Shaping an antibody against a DUF3299 protein

A phenylalanine sat on a loop of the target, between a proline and a cysteine, with several antibody side chains gathered around it. The target was a DUF3299 domain-containing protein from Rhodobacterales, possibly just one domain of it, and the binder was an antibody Fv. Nothing here was tested at the bench: every structure and outcome was a computer prediction.

Target sequence: MHRRHLLMTLPFLAAPALVRAAPGDADAPIKVRDLYTRARGFSDLAQARDGRRISVSGYMAPPLKAQSRFFVLTGRPMAVCPFCESDAEWIEDILPVQTKRIVDPVYYTVGIAARGVLNLGSFTDPETGFVGQMRLTDASFDN

Starting antibody: VH: DVQLQESGPSLVKPSQTLSLTCSVTGDSVSKGYWSWIRKFPGNRLEYMGFVYFGNIKFYNPSLKSRISITRDTSKNQYYLDLNSVTTEDTATYYCANRSLRYWGQGTLVTVSA VL: DIVLTQSPATLSVTPGNSVSLSCRASQSISSRLHWYQQKSHESPRLLIKYASTLLSGIPSRFSGSGSGTDFTLSINSVETEDFGMYFCQQSYLMPFTFGGGTKLEIK

A model of the two together, with the target as the first chain:
Amino acid sequence: MHRRHLLMTLPFLAAPALVRAAPGDADAPIKVRDLYTRARGFSDLAQARDGRRISVSGYMAPPLKAQSRFFVLTGRPMAVCPFCESDAEWIEDILPVQTKRIVDPVYYTVGIAARGVLNLGSFTDPETGFVGQMRLTDASFDN
Amino acid sequence: DVQLQESGPSLVKPSQTLSLTCSVTGDSVSKGYWSWIRKFPGNRLEYMGFVYFGNIKFYNPSLKSRISITRDTSKNQYYLDLNSVTTEDTATYYCANRSLRYWGQGTLVTVSA
Amino acid sequence: DIVLTQSPATLSVTPGNSVSLSCRASQSISSRLHWYQQKSHESPRLLIKYASTLLSGIPSRFSGSGSGTDFTLSINSVETEDFGMYFCQQSYLMPFTFGGGTKLEIK
Repeated sequence: MHRRHLLMTLPFLAAPALVRAAPGDADAPIKVRDLYTRARGFSDLAQARDGRRISVSGYMAPPLKAQSRFFVLTGRPMAVCPFCESDAEWIEDILPVQTKRIVDPVYYTVGIAARGVLNLGSFTDPETGFVGQMRLTDASFDN
Repeated sequence: DVQLQESGPSLVKPSQTLSLTCSVTGDSVSKGYWSWIRKFPGNRLEYMGFVYFGNIKFYNPSLKSRISITRDTSKNQYYLDLNSVTTEDTATYYCANRSLRYWGQGTLVTVSA
Repeated sequence: DIVLTQSPATLSVTPGNSVSLSCRASQSISSRLHWYQQKSHESPRLLIKYASTLLSGIPSRFSGSGSGTDFTLSINSVETEDFGMYFCQQSYLMPFTFGGGTKLEIK
């Protein structure tokens, strides 16, 4: 009988070598989907970044309201306002963005990076009436 | 074949909360938009708001944070709560789907002492 | 908010005649304008979506036209079941808004 069937109590991999190089740093921008779990709760990444300034890549949905400091960043291009009318379309990967300045809209096919302070939790945008579960505040974007 | 049906009290006293239920058959409230609209005496229609996938919502700013729209996916229902009502909230209340193609029958709610 | 102005407020018509109802938007809404009929004690019924697309089951005497700010609902040869209220509604920006309505009544 082999007494040396050791329980491997500590399968160590080189965890410290990749802490700084994790995706979402300078080389791998955060995508909208990275902020959610499959169950549509807040991901570990989102929770770790709550209250911090981050950059998230995506697309600008057509505006909910003209001349506002608000837009919705989407995980894929959306030709129509995702909340206004789309009988066949579902969009799960969204990030509300409250901007510093009135949004100058960008065409929905253009990839952008939105930068702002991540806030987890329920909010209502006072200009548009949009209610969401997370947002970027003090935000801007570029393409 | 989506069907919607409103239910709730027909009389509410001022300062109370108006609470309505929309029961949906033929589609799931867990997907898409589910809206509330009201029609005042004199035929003025007001879009009140919606609940959407992922607990995203829209509330018409004209309602000044008095509105809450919630859902219960296990019952396939969604709800309207309008707090601090006045006689000016007397209206026929409709639930409707996202394209406003399918509407409930409407329910008249009178706000009166 | 986008304001939709419907005119006239009331149209009196003899059955068999044709009518046009106007809806004017306070800004361009492209073609995202929809028309509803509401008869007494009924819920609104969608007739036309996207300015000109007639819904299945709506009589062909109904048609819609326009884009931008000016929209028209036309009823060719009005029938007695057509009397009631007509509303336009925009879905271009939130909140969705409705026109004040046109009452179509028998002359």

Residues were numbered straight along each chain, without an antibody scheme. That phenylalanine was the target's F83, and heavy-chain Y33, F50, Y52 and I56 lay against it. The heavy chain's CDR-H2 loop also made backbone hydrogen bonds to the target's G129, V131 and Q133, while the light chain met L64, K65, C84 and E85. The starting antibody served as the first running best.

We began with heavy-chain K31M/F58H. K31, in CDR-H1, rested on the target's W90, and F58, in CDR-H2, covered T128 and G129. The calculation gave much weaker binding. No reliable pose emerged, so neither mutation could be singled out, though the smaller, more polar histidine may have covered that surface poorly.

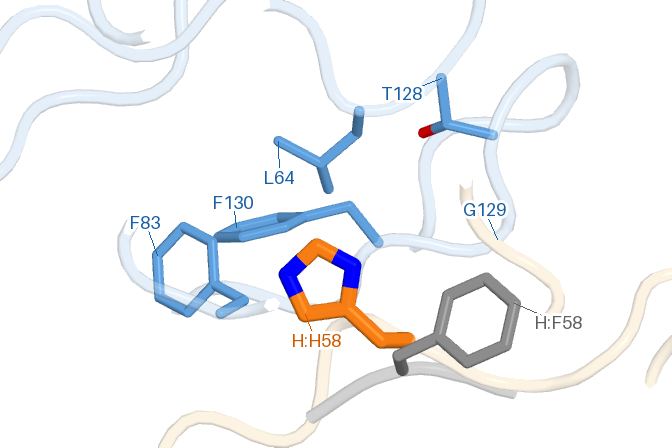
Heavy-chain F58H laid onto the starting pose near target T128, G129 and F130, with the old side chain gray, the new one orange and target residues blue. Throughout, dashed lines are the polar contacts of just the one model drawn; the text follows the consensus of the predictions, so the two can differ.

Heavy-chain K31M/light-chain S30E again replaced the lysine on W90, along with a CDR-L1 serine that had no lasting target contact. Predicted binding was lower. The methionine still lay on W90 and the glutamate found no partner, while heavy-chain Y52 lost its hydrogen bond to the target's I91. Since K31M allowed a pose here, suspicion for the earlier collapse leaned toward F58H.

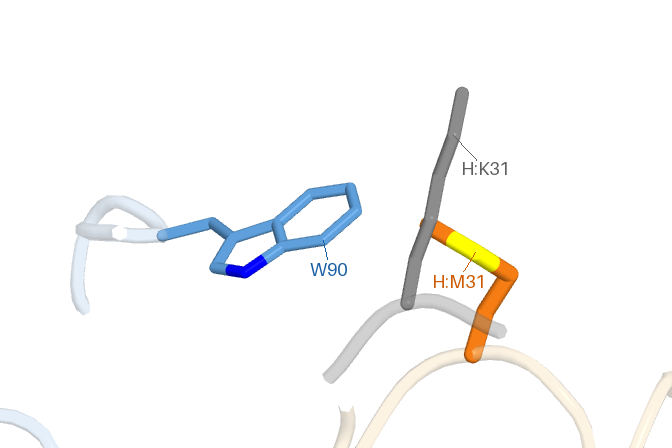
Heavy-chain K31M beside target W90.

Next came heavy-chain K57G/R98D/light-chain L93F. K57 touched the target's V131 and shared a backbone hydrogen bond with it; R98, in CDR-H3, bonded to the backbone of S86; and L93, in CDR-L3, met L64 and K65. This variant was expected to surpass the running best, and all three mutations were carried forward. Glycine kept the backbone bond, aspartate had no steady partner, and phenylalanine spread across P63, L64, K65 and A66. That broader coverage plausibly helped, though the credit could not be divided.

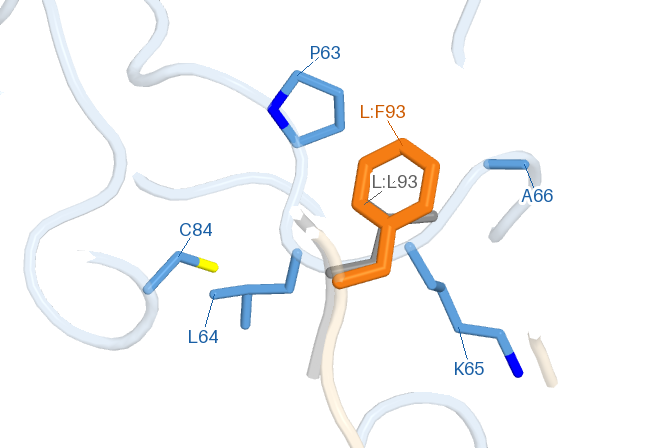
Light-chain L93F beside target P63 through A66.

Heavy-chain G54N/light-chain Y92K changed two residues at the margins, which only grazed the target's Q133 and C84, respectively. With these introduced, modelled binding declined sharply. The antibody found no dependable pose, and such faint original contacts did not explain why.

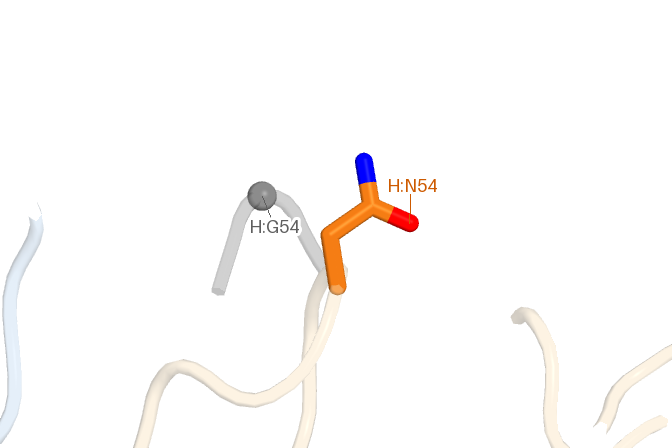
Heavy-chain G54N laid onto the earlier pose, with no target residue near enough to draw.

Heavy-chain G57K/light-chain F93Q replaced the glycine bonded to V131 and the ring lying along P63 through A66. Computed binding was far weaker. Lysine regained its side-chain contact with V131, while glutamine touched K65 and bonded to the backbone of A66. Those additions apparently could not make up for the lost coverage of P63 and L64, or for a cost of the lysine itself.

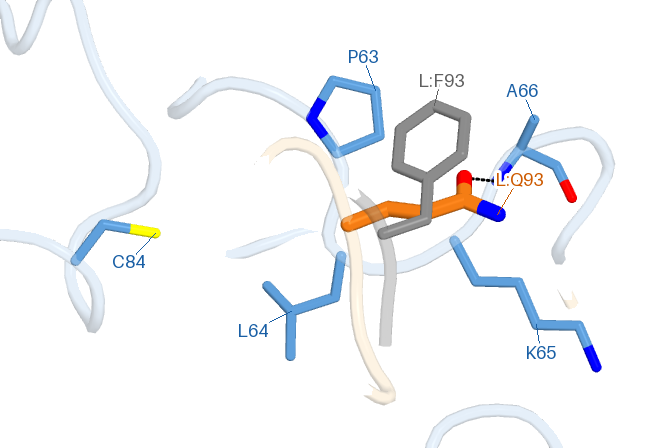
Light-chain F93Q beside target P63 through A66.

In heavy-chain Y59R/light-chain F96L, the tyrosine had bonded backbone to backbone with the target's G129 and leaned on V131, and the phenylalanine had rested on C84. Predicted binding was about steady, and the running best stayed. Arginine kept both contacts, while leucine hardly reached C84. A backbone bond needs no particular side chain, which may explain the tolerance.

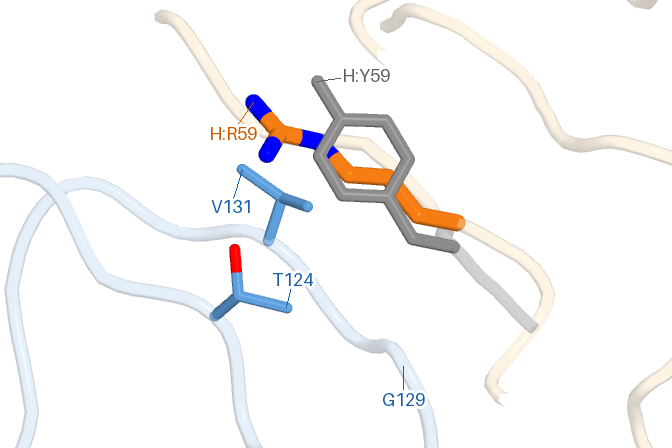
Heavy-chain Y59R near target T124, G129 and V131.

Heavy-chain Y52S/G57Y altered a tyrosine then resting on the target's W90 and the glycine paired with V131. The variant was expected to fall far short of the running best. No trustworthy pose was found. Removing one ring from CDR-H2 and adding another where there had been no side chain could each have upset the fit.

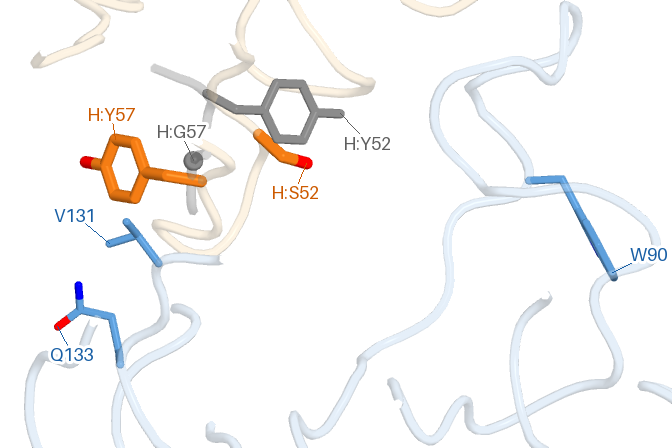
Heavy-chain Y52S/G57Y near target W90, V131 and Q133.

Heavy-chain G57K/light-chain F93E returned to the glycine opposite V131 and the ring on P63 through A66. Modelled binding declined. Lysine again touched V131, and glutamate, like glutamine, met K65 and bonded to the A66 backbone. The loss was smaller than with glutamine, perhaps because a negative charge suited the nearby K65, although no salt bridge appeared.

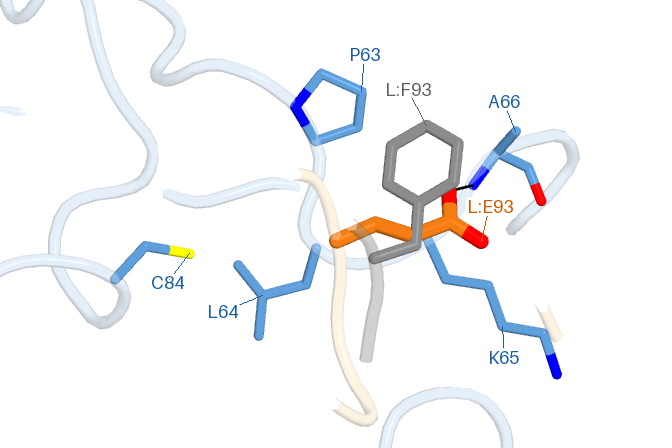
Light-chain F93E beside target P63 through A66.

Heavy-chain G57K/light-chain F93L put the starting residues back at those same two contact points. The computation gave much weaker binding. There was no convincing pose to inspect. This variant differed from the starting antibody only by heavy-chain R98D, suggesting that the aspartate alone had not produced the earlier gain.

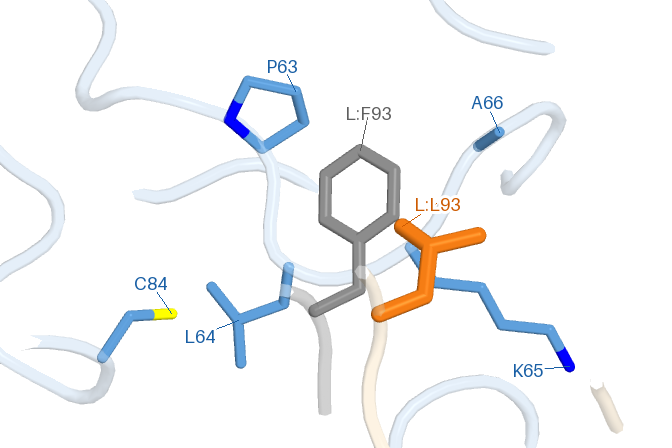
Light-chain F93L near target P63 through A66 and C84.

Then came heavy-chain S99N/light-chain Y50H/F93L. S99 brushed the target's S86, Y50 in CDR-L2 brushed E85 and S86, and F93 covered P63 through A66. The variant was expected to roughly equal the running best, and was not kept. All three new side chains made only glancing contacts. So the ring could be given up in this setting, where heavy-chain G57 remained and the other mutations may have compensated.

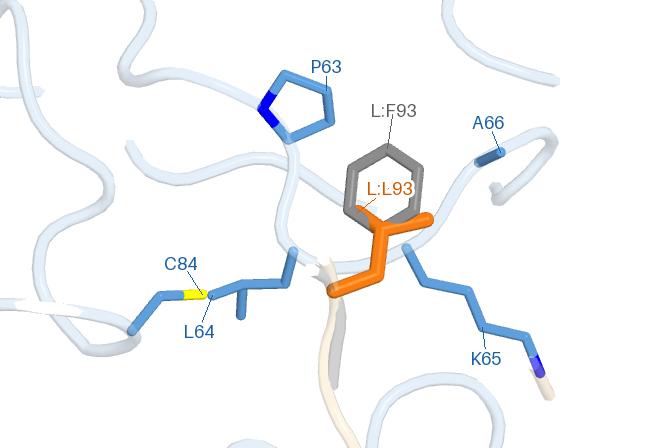
Light-chain F93L with target P63, L64, K65 and A66.

Heavy-chain G54I/light-chain S91W enlarged two small residues that scarcely reached the target's Q133 and C84, respectively. Modelled binding improved, and this became the running best. Isoleucine settled against E92, as did its neighbor, heavy-chain F53, and tryptophan lay on C84. Either or both probably filled unused space with nonpolar surface, something the earlier asparagine at heavy-chain 54 was less able to offer.

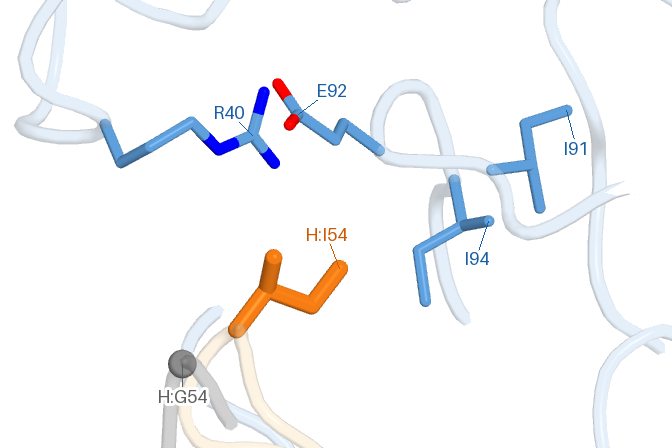
Heavy-chain G54I among target R40, I91, E92 and I94.

In heavy-chain K31F/F53M/light-chain F93L, K31 by now had no lasting contact, F53 lay on the target's W90 and E92, and F93 spanned P63 through A66. Computed binding was far weaker. The pose shifted, the new phenylalanine found no partner, methionine held only W90, and leucine skimmed its patch. Heavy-chain I54 also left E92, so losing two rings may have loosened both sides of the interface.

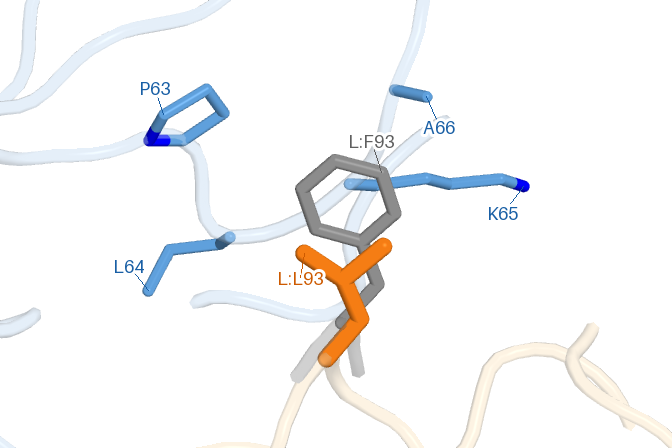
Light-chain F93L opposite target P63 through A66.

Heavy-chain Y33S/light-chain Y50N removed two tyrosines that both pressed on the target's E85, the light-chain one also hydrogen-bonding to it. Predicted binding was higher, and both mutations were carried forward. Serine bonded to the backbone of F83, asparagine hardly touched E85, and light-chain W91 now reached that glutamate. The smaller side chains may have relieved crowding beside the tryptophan.

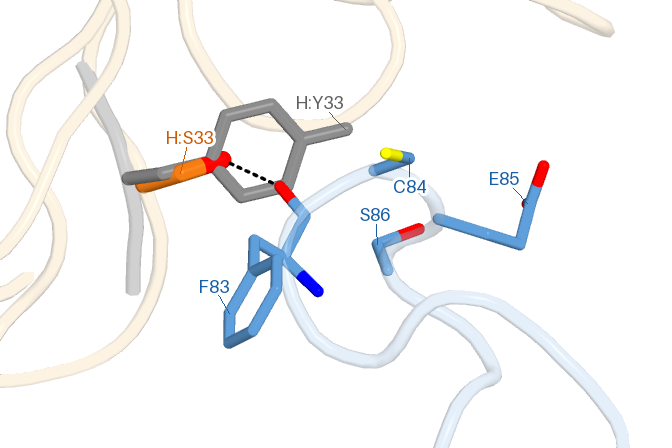
Heavy-chain Y33S beside target F83, C84, E85 and S86.

Heavy-chain I54V/light-chain F93L trimmed the isoleucine on the target's E92 and the ring on P63 through A66. The variant was expected to fall well short of the running best. Valine touched R40 instead, and leucine met only L64 and K65. Thinner packing was a likely cause, and since F93L had once been tolerated, the valine could well have contributed.

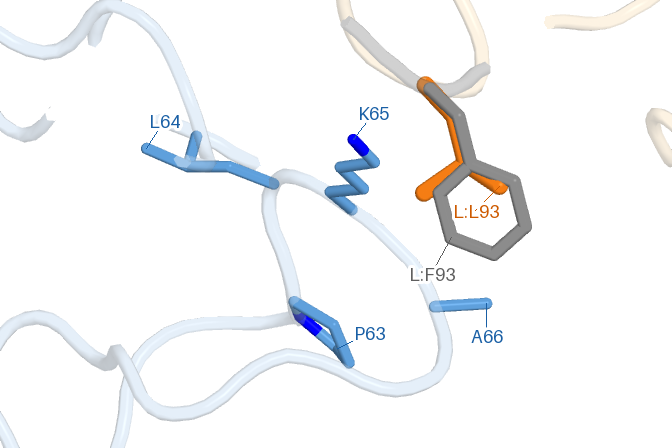
Light-chain F93L facing target P63 through A66.

Heavy-chain F50M/Y59W changed the ring against the target's F83 and the tyrosine that met G129 and V131. Modelled binding declined. Both new residues kept the same partners, so the contacts did not explain the loss. Methionine may have fitted F83 less well than a ring did, or tryptophan may have been too bulky.

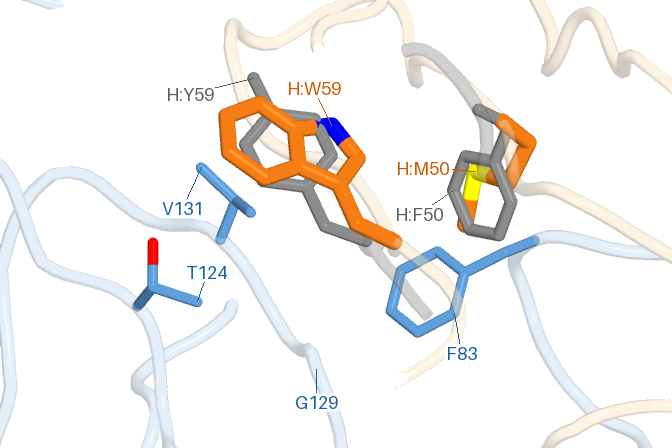
Heavy-chain F50M/Y59W near target F83, T124, G129 and V131.

Heavy-chain F50Y/light-chain F93L added a hydroxyl to the ring on F83 and shrank the residue covering P63 through A66. Computed binding was much weaker. Tyrosine bonded to the F83 backbone, heavy-chain S33 lost its own bond there, and leucine held only L64 and K65. Light-chain K49 also lost a salt bridge to the target's E85. The hydroxyl may have displaced an existing bond, though F93L could have shared the blame.

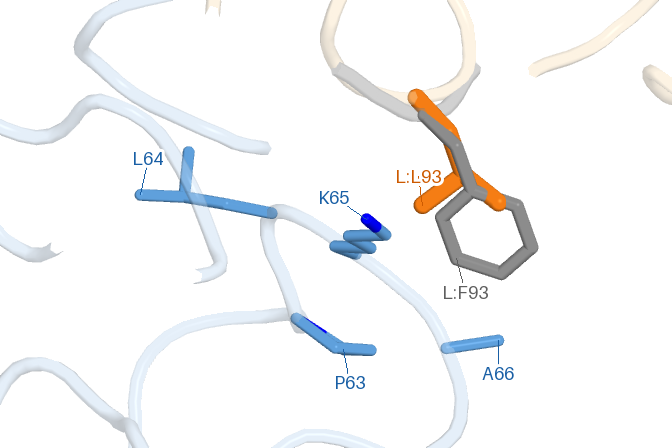
Light-chain F93L alongside target P63 through A66.

The best design overall carried heavy-chain Y33S/G54I/K57G/R98D and light-chain Y50N/S91W/L93F. It had a confidently modelled interface and was predicted to bind far better than the starting antibody.

Final antibody: VH: DVQLQESGPSLVKPSQTLSLTCSVTGDSVSKGSWSWIRKFPGNRLEYMGFVYFINIGFYNPSLKSRISITRDTSKNQYYLDLNSVTTEDTATYYCANDSLRYWGQGTLVTVSA VL: DIVLTQSPATLSVTPGNSVSLSCRASQSISSRLHWYQQKSHESPRLLIKNASTLLSGIPSRFSGSGSGTDFTLSINSVETEDFGMYFCQQWYFMPFTFGGGTKLEIK

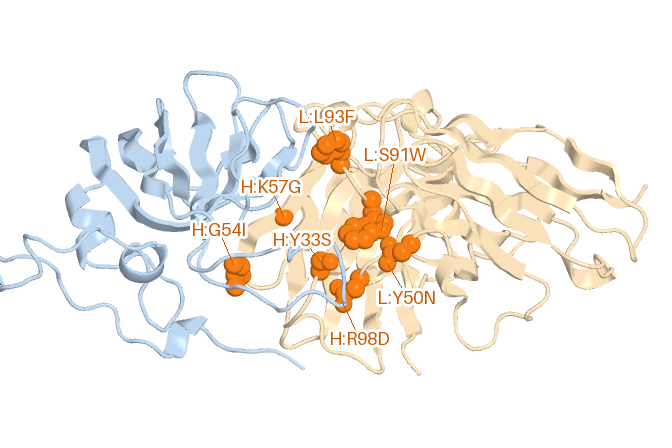
The final complex, with the target pale blue, the antibody pale orange and side chains that differ from the start shown as orange spheres.

So what did this target want? The predictions favored a nonpolar cradle for its F83, built from heavy-chain F50, Y52 and I56, with a small S33 bonding to the backbone. They favored heavy-chain F53 and I54 against the target's W90 and E92 region, and backbone pairing from heavy-chain N55, G57 and Y59 to Q133, V131 and G129, with F58 covering T128 and G129. On the light chain, they favored broad rings, W91 on C84 and E85 and F93 along P63 through A66, with M94 bonded to the L64 backbone, a small residue at 50, and K49 pairing with the acidic E85 and D87.

The predictions argued against restoring bulk at heavy-chain 57, shortening I54, replacing the rings at heavy-chain 50, 52, 53 and 58, or making light-chain 93 polar. Because mutations always came in groups, those cautions applied most firmly to the combinations tried. Across them, close packing around preserved backbone bonds was generally favored over trading a ring's contact for a new side-chain hydrogen bond.